A phenylalanine on a strand of the target, a phage protein, stood out in this site: the starting nanobody gathered tryptophan and leucine side chains around it. Beside it lay a lysine-rich helix and a loop of hydrophobic residues and cysteines. All structures and binding outcomes here were computed, and none was measured.

Target sequence: MVTKREVVEKRKKLVSLAKKKVSFNKGDKRVYSPKLCVVCGRPLSSLIINENKYIIIQAHTRYHINDLFIVDACSDITSCYRTLKKKGELEEDVDVKQYQARCEEEKGRLLK

Starting binder: EVQLVESGGGLVQAGGSLRLSCVASGIKLHRFGTAWYRQPPGNERDWVATIRYRNTDYADSVKGRFTVSRDNAKNTLYLQMNSLEPEDTATYYCWDLWNLIWGQGTLVTVSS

Structure prediction before any mutation:
């Protein structure tokens, strides 16, 4: 699971590393393959079965880190939060250390 | 120092199977997500499969034929490819989506 702070840090790293950014809007058909958000895993494109084409279903930014390493992420960070929460992958920031310490302690007691 | 090394590529007949491996050294594969991408000759790099924390996701073109898995103890990501088709011919790359690192790729050629 990831925290909201980690999501913010990841997105800032993409912005800082990218040499070039390209924005895509919902409904754009300029895609030829499936695309996923690198932060939350949300589908960014979908296959139009009758046309054998892809269409953008989520506004996103394509980050060109270099010529060979190009990744996509949701333009709106709240889209990442909703997706992670829906998948059960977003954890609360408050008391995370406390919960983790308790879980490790309980594992040690139950397992050798 | 830090690297991902793919292996297991080669020439295979249509309908055949291959298992790709990606071993990470100098860095632990991030628990949140690692992925396989592929680049067909002369085309852009396409997402193939992702394994995140509790979830696996597949591109529609490989669903049911490919299986992604991870061995955290060996710091290794796998891609089992079955029922291979000539359209699966590509260089396959292992990506750590969170750390934004990728391997050198391994070539898979599927002959008809």
């Amino acid at each position: 699971m990831v925290t909201k702070r980690e999501v913010v840090e990841k997105r800032k790293k993409l912005v800082s590393l990218a040499k070039k950014k390209v924005s895509f809007n919902k409904g754009d058909k300029r895609v030829y393959s499936p695309k996923l958000c690198v932060v939350c895993g949300r589908p960014l494109s979908s296959l139009i079965i009758n046309e054998n084409k892809y269409i953008i279903i989520q506004a996103h930014t394509r980050y060109h880190i270099n010529d060979l390493f190009i990744v996509d992420a949701c333009s709106d960070i709240t889209s990442c939060y909703r997706t992670l929460k829906k998948k059960g992958e977003l954890e609360e920031d408050v008391d995370v250390k406390q919960y983790q310490a308790r879980c490790e302690e309980e594992k040690g007691r139950l397992l050798k | 120092e830090v690297q991902l090394v793919e292996s297991g590529g080669g020439l295979v007949q249509a309908g055949g199977s291959l298992r790709l491996s990606c071993v990470a050294s100098g860095i632990k594969l991030h628990r949140f997500g690692t992925a396989w991408y592929r680049q067909p000759p002369g085309n852009e790099r396409d997402w193939v499969a992702t394994i995140r924390y509790r979830n696996t996701d597949y591109a529609d073109s490989v669903k049911g034929r490919f299986t992604v898995s991870r061995d955290n103890a060996k710091n290794t990501l796998y891609l089992q490819m079955n029922s291979l088709e000539p359209e699966d011919t590509a260089t396959y790359y292992c990506w750590d989506l969170w750390n934004l690192i990728w391997g050198q790729g391994t070539l898979v050629t599927v002959s008809s």

Numbering runs sequentially along each chain, without an antibody scheme. Each round edited the best design so far, called the template.

## Round 1: CDR1 and CDR2

The edits were I27Y, N55T and D57Y. Binder Ile27 had no steady contact, Asn55 hydrogen-bonded to target Glu89, and Asp57 grazed target Lys87. The binder bearing these edits was predicted to engage the target more tightly than the starting design, and became the template.

Tyr57 packed against target Leu36 and hydrogen-bonded to Lys87, while Tyr27 and Thr55 made no steady contact. The longer reach of Tyr57 may have helped, though no edit was isolated.

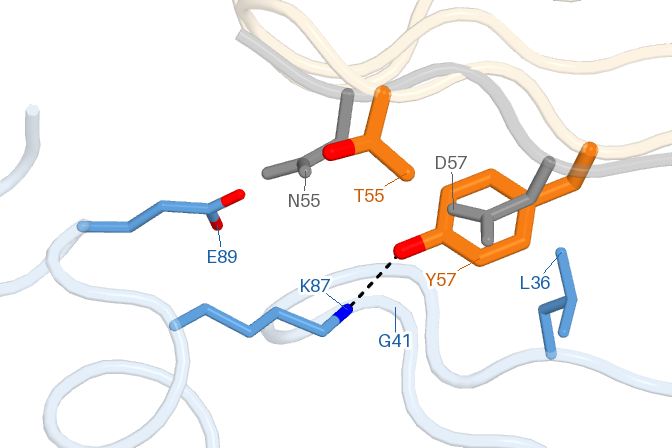
D57Y and N55T, with old side chains gray and new ones orange, near target Leu36, Lys87 and Glu89 in blue. Throughout, dashed lines are the polar contacts of just the one model drawn; the text counts only contacts that most of the models share.

## Round 2: Neighbours in CDR2

R52L came with Y53A. Binder Arg52 lay against target Cys40 and Gly41, hydrogen-bonded to the Val39 and Cys40 backbone, and formed a salt bridge with Glu89, close to the like-charged Lys87. Binder Tyr53 brushed target Met1 and Glu89. The computed call was that binding was down, so the template stayed.

No reliable pose emerged. Shortening both neighbours together may have removed too much contact from this template.

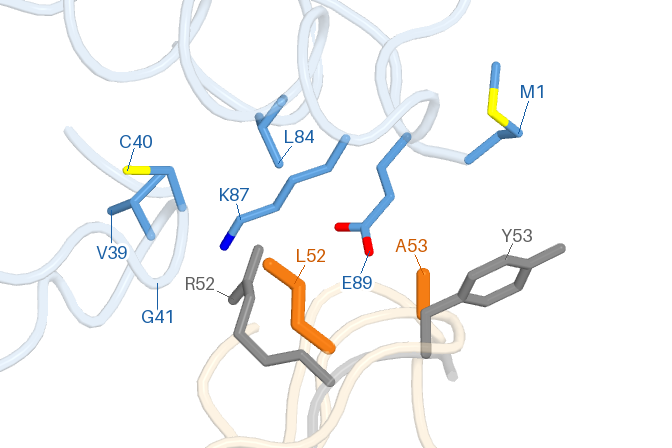
R52L and Y53A near target Met1, Val39, Cys40 and Glu89.

## Round 3: CDR2 and CDR3

Next came Y57E, W98F and N99Y. Binder Tyr57 touched target Leu36 and Lys87, Trp98 rested on target Glu6 and Lys10 with a backbone hydrogen bond to the latter, and Asn99 skimmed target Lys10 and Lys13. With these edits applied, binding was expected to weaken greatly, and they were dropped.

The variant could not be placed confidently. Lost aromatic surface at 57 or 98 was a plausible cause.

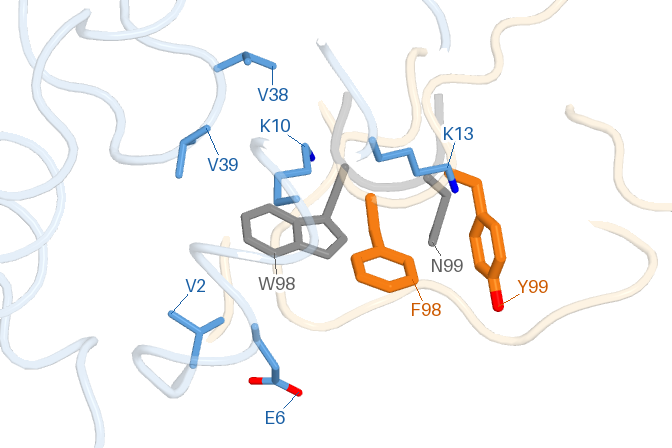
W98F and N99Y near target Glu6, Lys10 and Lys13.

## Round 4: Positions 32, 100 and 101

This round combined F32M, L100Q and I101W. Binder Phe32 touched target Met1, Val2 and Glu89. Binder Leu100 sat against target Lys13, Leu14 and Phe69, which binder Ile101 only grazed. Predicted affinity was severely compromised, and the template stood.

There was no dependable pose. Polar glutamine may have suited the hydrophobic patch poorly, but either companion edit could have contributed.

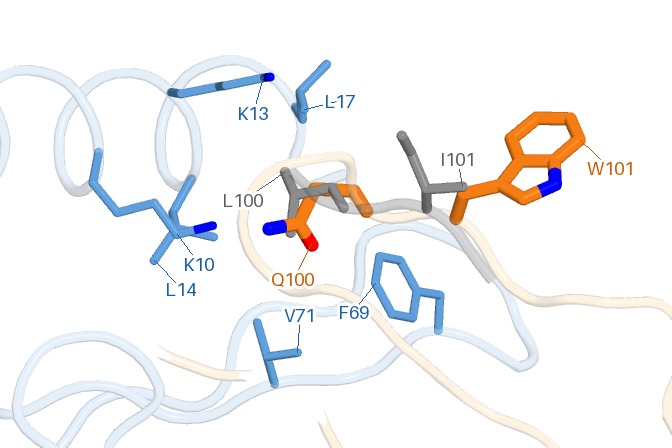
L100Q and I101W laid onto the template's pose, near target Lys13, Leu14 and Phe69.

## Round 5: Three aromatic residues

F32P, Y53E and Y57H were tried together. Binder Phe32 leaned on target Met1, Val2 and Glu89, Tyr53 brushed the same area, and Tyr57 met target Leu36 and Lys87. Where these edits were made, modelled affinity fell steeply, so none was kept.

No trustworthy pose explained the loss. Proline restricts the backbone and might have distorted CDR1.

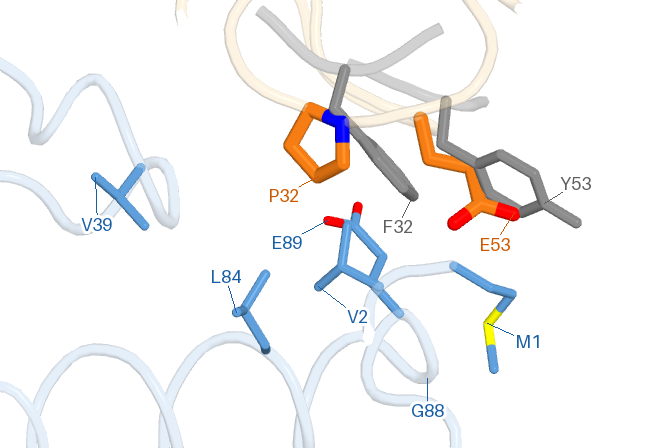
F32P and Y53E near target Met1, Val2 and Glu89.

## Round 6: Phenylalanine at 98

W98F was now made alone, replacing the binder tryptophan that lay on target Glu6 and Lys10. Against the template, the variant lost heavily on predicted affinity and was discarded.

Although its pose was uncertain, this edit by itself sufficed for a large loss. The broader indole ring probably covered the long glutamate and lysine side chains better than a phenyl ring could.

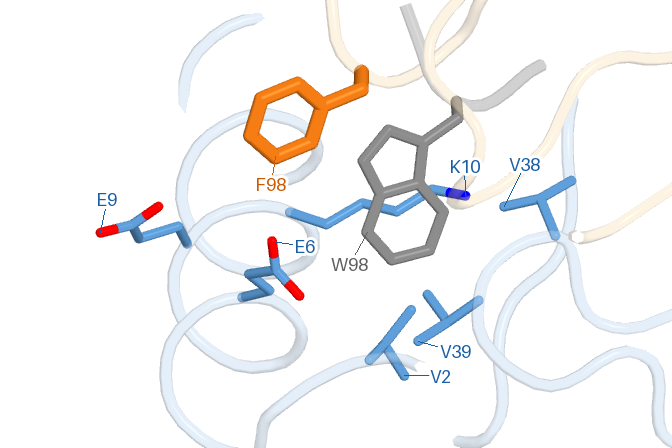
W98F near target Glu6, Glu9 and Lys10.

## Round 7: Valine at 98

W98V replaced the same tryptophan over target Glu6 and Lys10. The binder bearing it was predicted to engage far less tightly than the template, which was retained.

Again no pose was convincing. With a smaller ring and a short branched side chain both disfavored, hydrophobicity alone seemed insufficient here.

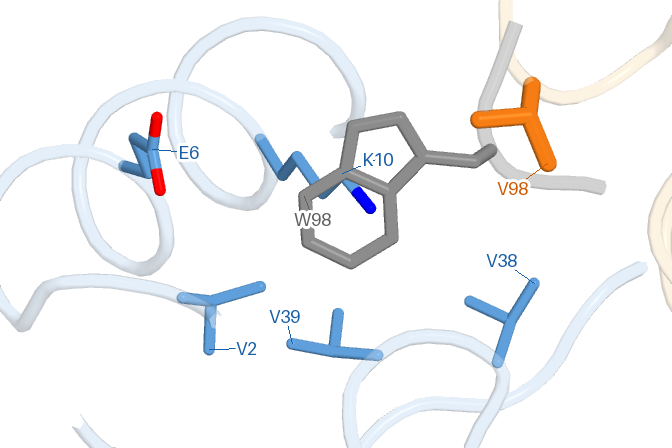
W98V near target Glu6, Lys10 and Val38.

## Round 8: Positions 52 and 100

R52L was paired with L100F. Binder Arg52 bonded to the target's Val39 and Cys40 backbone and to Glu89, near Lys87, while Leu100 touched target Lys13, Leu14 and Phe69. The computed call was that binding was up, and this became the template.

Phe100 kept those partners and also reached target Leu17, and Leu52 packed against target Cys40. Binder Tyr53 gained contact with target Leu84 and a hydrogen bond to the Val39 backbone, and binder Thr55 bonded to target Glu89. Fuller hydrophobic packing and relief of repulsion near Lys87 were both plausible. Tyr53, absent in round 2, may also have taken over part of the arginine's role.

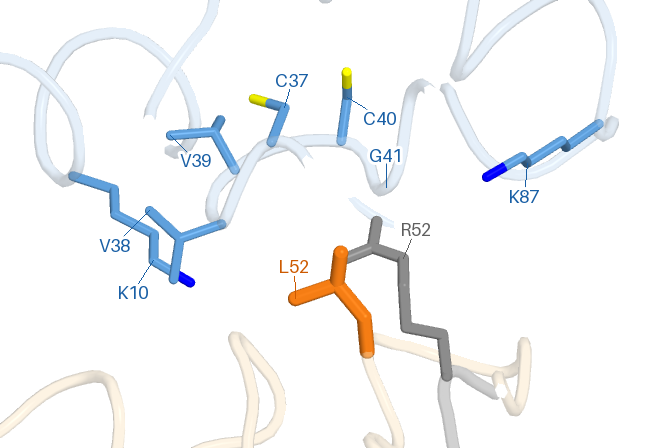
R52L near target Val39, Cys40, Gly41 and Lys87.

## Round 9: Within CDR3

The edits were L97A and F100L. Binder Leu97 touched target Val38, and Phe100 covered target Lys13, Leu14, Leu17 and Phe69. With both applied, binding was expected to weaken sharply, and the template stayed.

The variant had no reliable placement. Both edits shrank hydrophobic side chains, which probably left gaps in the interface.

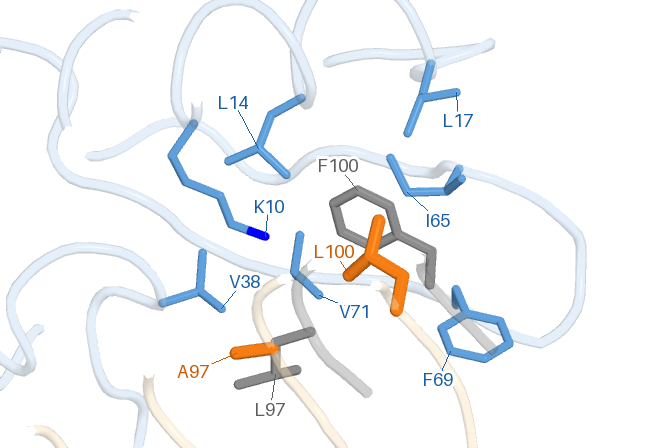
L97A and F100L near target Leu14, Leu17, Val38 and Phe69.

## Round 10: Aspartate and valine

Y53D accompanied F100V. Binder Tyr53 touched target Val2, Leu84 and Glu89 and bonded to the Val39 backbone, while Phe100 occupied the patch beside target Phe69. Modelled affinity was badly compromised, and neither edit was kept.

Without a credible pose, the reasons were tentative: aspartate might have repelled target Glu89, and valine might have been too short for the patch.

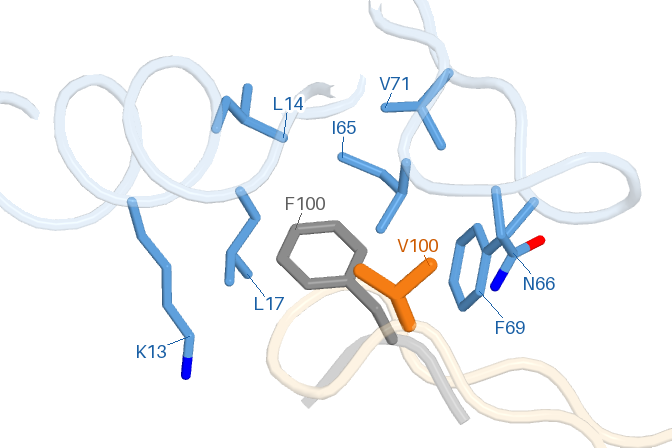
F100V laid onto the template's pose, near target Leu14, Leu17 and Phe69.

## Round 11: Arginine and leucine

Y53R and F100L changed the same binder residues, the tyrosine by target Val2 and Val39 and the phenylalanine by target Leu17 and Phe69. Where they were made, predicted affinity dropped a long way, leaving the template in place.

The pose was unresolved. The loss fitted a preference for phenylalanine at 100, although F100L again had a companion edit.

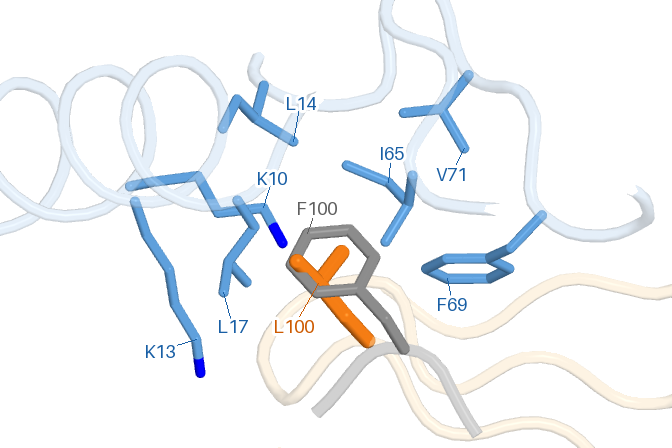
F100L near target Lys13, Leu14, Leu17 and Phe69.

## Round 12: Serine at 100

F100S alone replaced the binder ring lying against target Lys13, Leu14, Leu17 and Phe69. Against the template, this variant lost by a wide margin on computed affinity and was set aside.

It yielded no dependable pose, but it isolated the position. A small polar serine probably could not bury this hydrophobic surface between helix and strand.

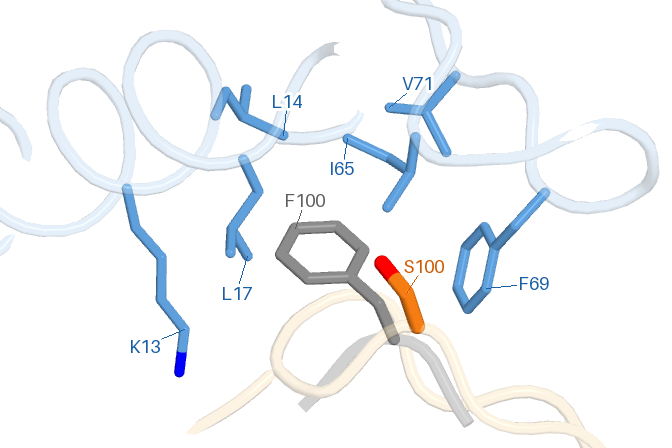
F100S laid onto the template's pose, near target Leu14, Leu17 and Phe69.

## Round 13: Positions 32 and 53

F32Y came with Y53R. Binder Phe32 now touched target Val2 and Glu6, and Tyr53 met target Val2, Val39, Leu84 and Glu89. The binder bearing both was predicted to engage less tightly than the template, which stood.

Tyr32 only grazed target Glu6, and Arg53 retained just target Val2. Thinner packing and the missing hydrogen bond to the Val39 backbone may have explained the decline.

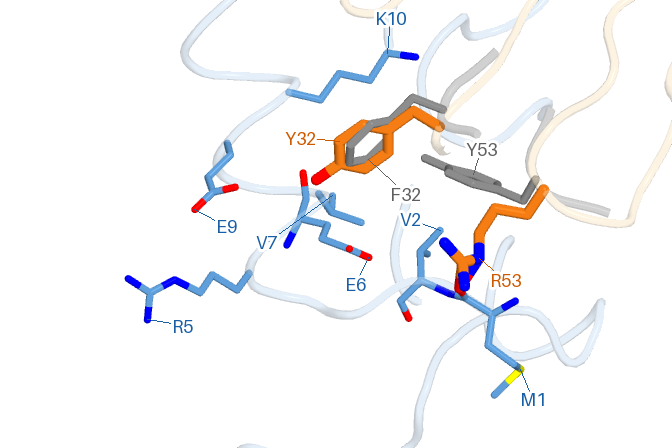
F32Y and Y53R near target Met1, Val2 and Glu6.

## Round 14: Positions 32 and 50

F32Y was next combined with T50I. Binder Phe32 rested on target Val2 and Glu6, while Thr50 had no steady contact. The computed call was that binding was up, and both edits entered the template.

Tyr32 packed against target Val2 and Lys10 and hydrogen-bonded to the Val39 backbone. Ile50 brushed target Leu36, and binder Asp46 gained a salt bridge with target Lys35. The new hydroxyl plausibly anchored CDR1, but its bond had been absent in round 13, so any benefit seemed to depend on its neighbours.

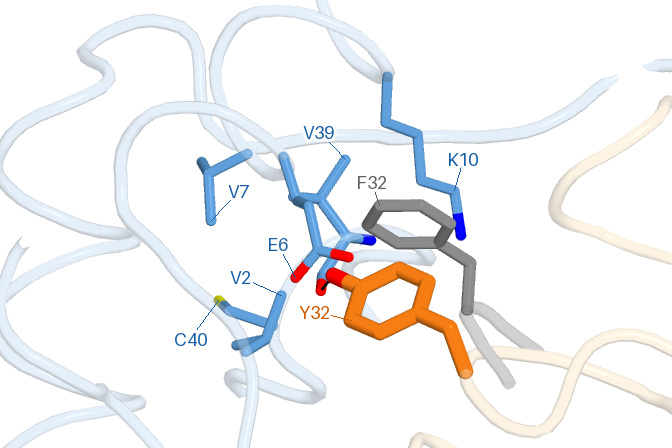
F32Y near target Val2, Lys10 and Val39.

## Round 15: Alanine at 53

Y53A was made alone. In this template, binder Tyr53 touched target Met1 and Glu89 and bonded to the Met1 backbone. With the edit, predicted affinity climbed, and it was carried forward.

Ala53 still touched target Met1. Binder Tyr32 reached target Val7 and the binder's Arg54 backbone bonded to target Glu89, though Tyr57 lost its bond to target Lys87. With Tyr32 now holding Val39, a small residue at 53 may have let the loops settle, in a setting that round 2 had lacked.

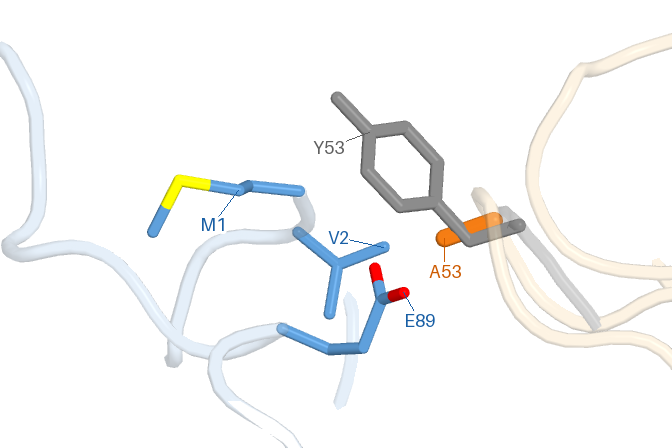
Y53A near target Met1, Val2 and Glu89.

## Round 16: Positions 53, 57 and 98

The edits were A53R, Y57D and W98F. Binder Ala53 touched target Met1, and Tyr57 met target Leu36, Gly41 and the Cys40 backbone. Binder Trp98 covered target Glu6, Glu9 and Lys10, its backbone bonding to Lys13. With these applied, binding was expected to weaken greatly, and the template stayed.

No pose was secure. W98F had been costly alone on an earlier template, so the other edits' share was unclear.

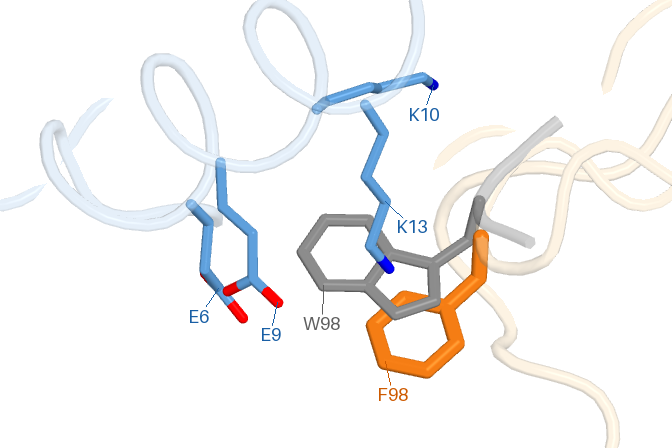
W98F laid onto the template's pose, near target Glu6, Glu9, Lys10 and Lys13.

## Round 17: Aspartate at 97

L97D replaced a binder leucine that nestled against target Val38 and Phe69 and bonded through its backbone to Lys10. Predicted affinity was severely compromised, and the edit was dropped.

The pose was uncertain, but burying a charge against hydrophobic residues would probably cost hydration with little in return.

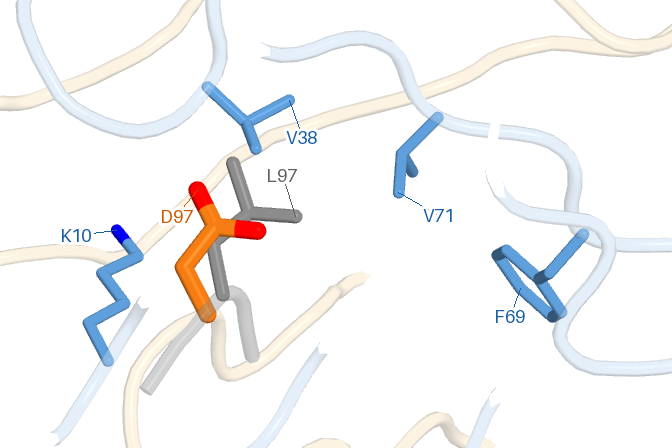
L97D near target Lys10, Val38 and Phe69.

## The resulting design

The best design came from round 15 and carried I27Y, F32Y, T50I, R52L, Y53A, N55T, D57Y and L100F. It was predicted to bind far better than the start, with a confidently modelled interface.

Final binder: EVQLVESGGGLVQAGGSLRLSCVASGYKLHRYGTAWYRQPPGNERDWVAIILARTTYYADSVKGRFTVSRDNAKNTLYLQMNSLEPEDTATYYCWDLWNFIWGQGTLVTVSS

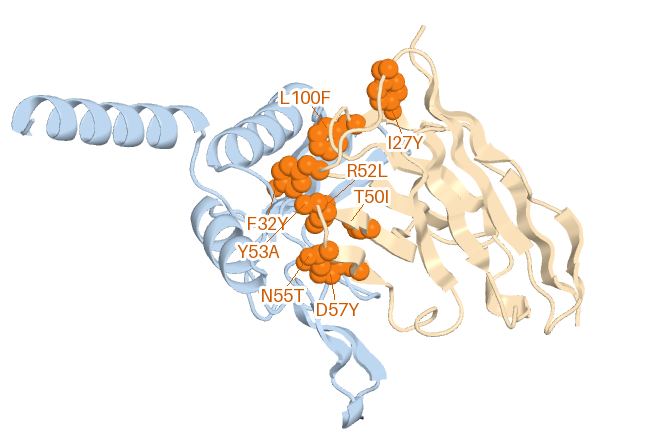
The final complex, with the target pale blue, the binder pale orange and side chains that differ from the start as orange spheres.

## What this target wanted

The predictions favored a bulky, hydrophobic CDR3: tryptophan at 98 across target Glu6, Glu9 and Lys10, leucine at 97 against target Val38 and Phe69, and phenylalanine at 100 among target Leu14, Leu17, Ile65 and Phe69. Binder Trp95 and Trp102 also flanked Phe69, and framework residues 45 to 47 held target Leu68 and the loop from Ser33 to Leu36, though none of these was varied.

Around the target's cysteine-bearing loop, the favored design used tyrosines at 32 and 57 to combine packing with hydrogen bonds to the Val39 and Cys40 backbone, alongside aliphatic residues at 50 and 52. Each arrived with other edits, so individual credit remained uncertain. Alanine at 53 was favored once these neighbours were in place.

The predictions argued against smaller side chains at 98, a small polar residue at 100 and a negative charge at 97. Charged replacements at 53 or 57 also appeared only in losing variants, though always with other edits.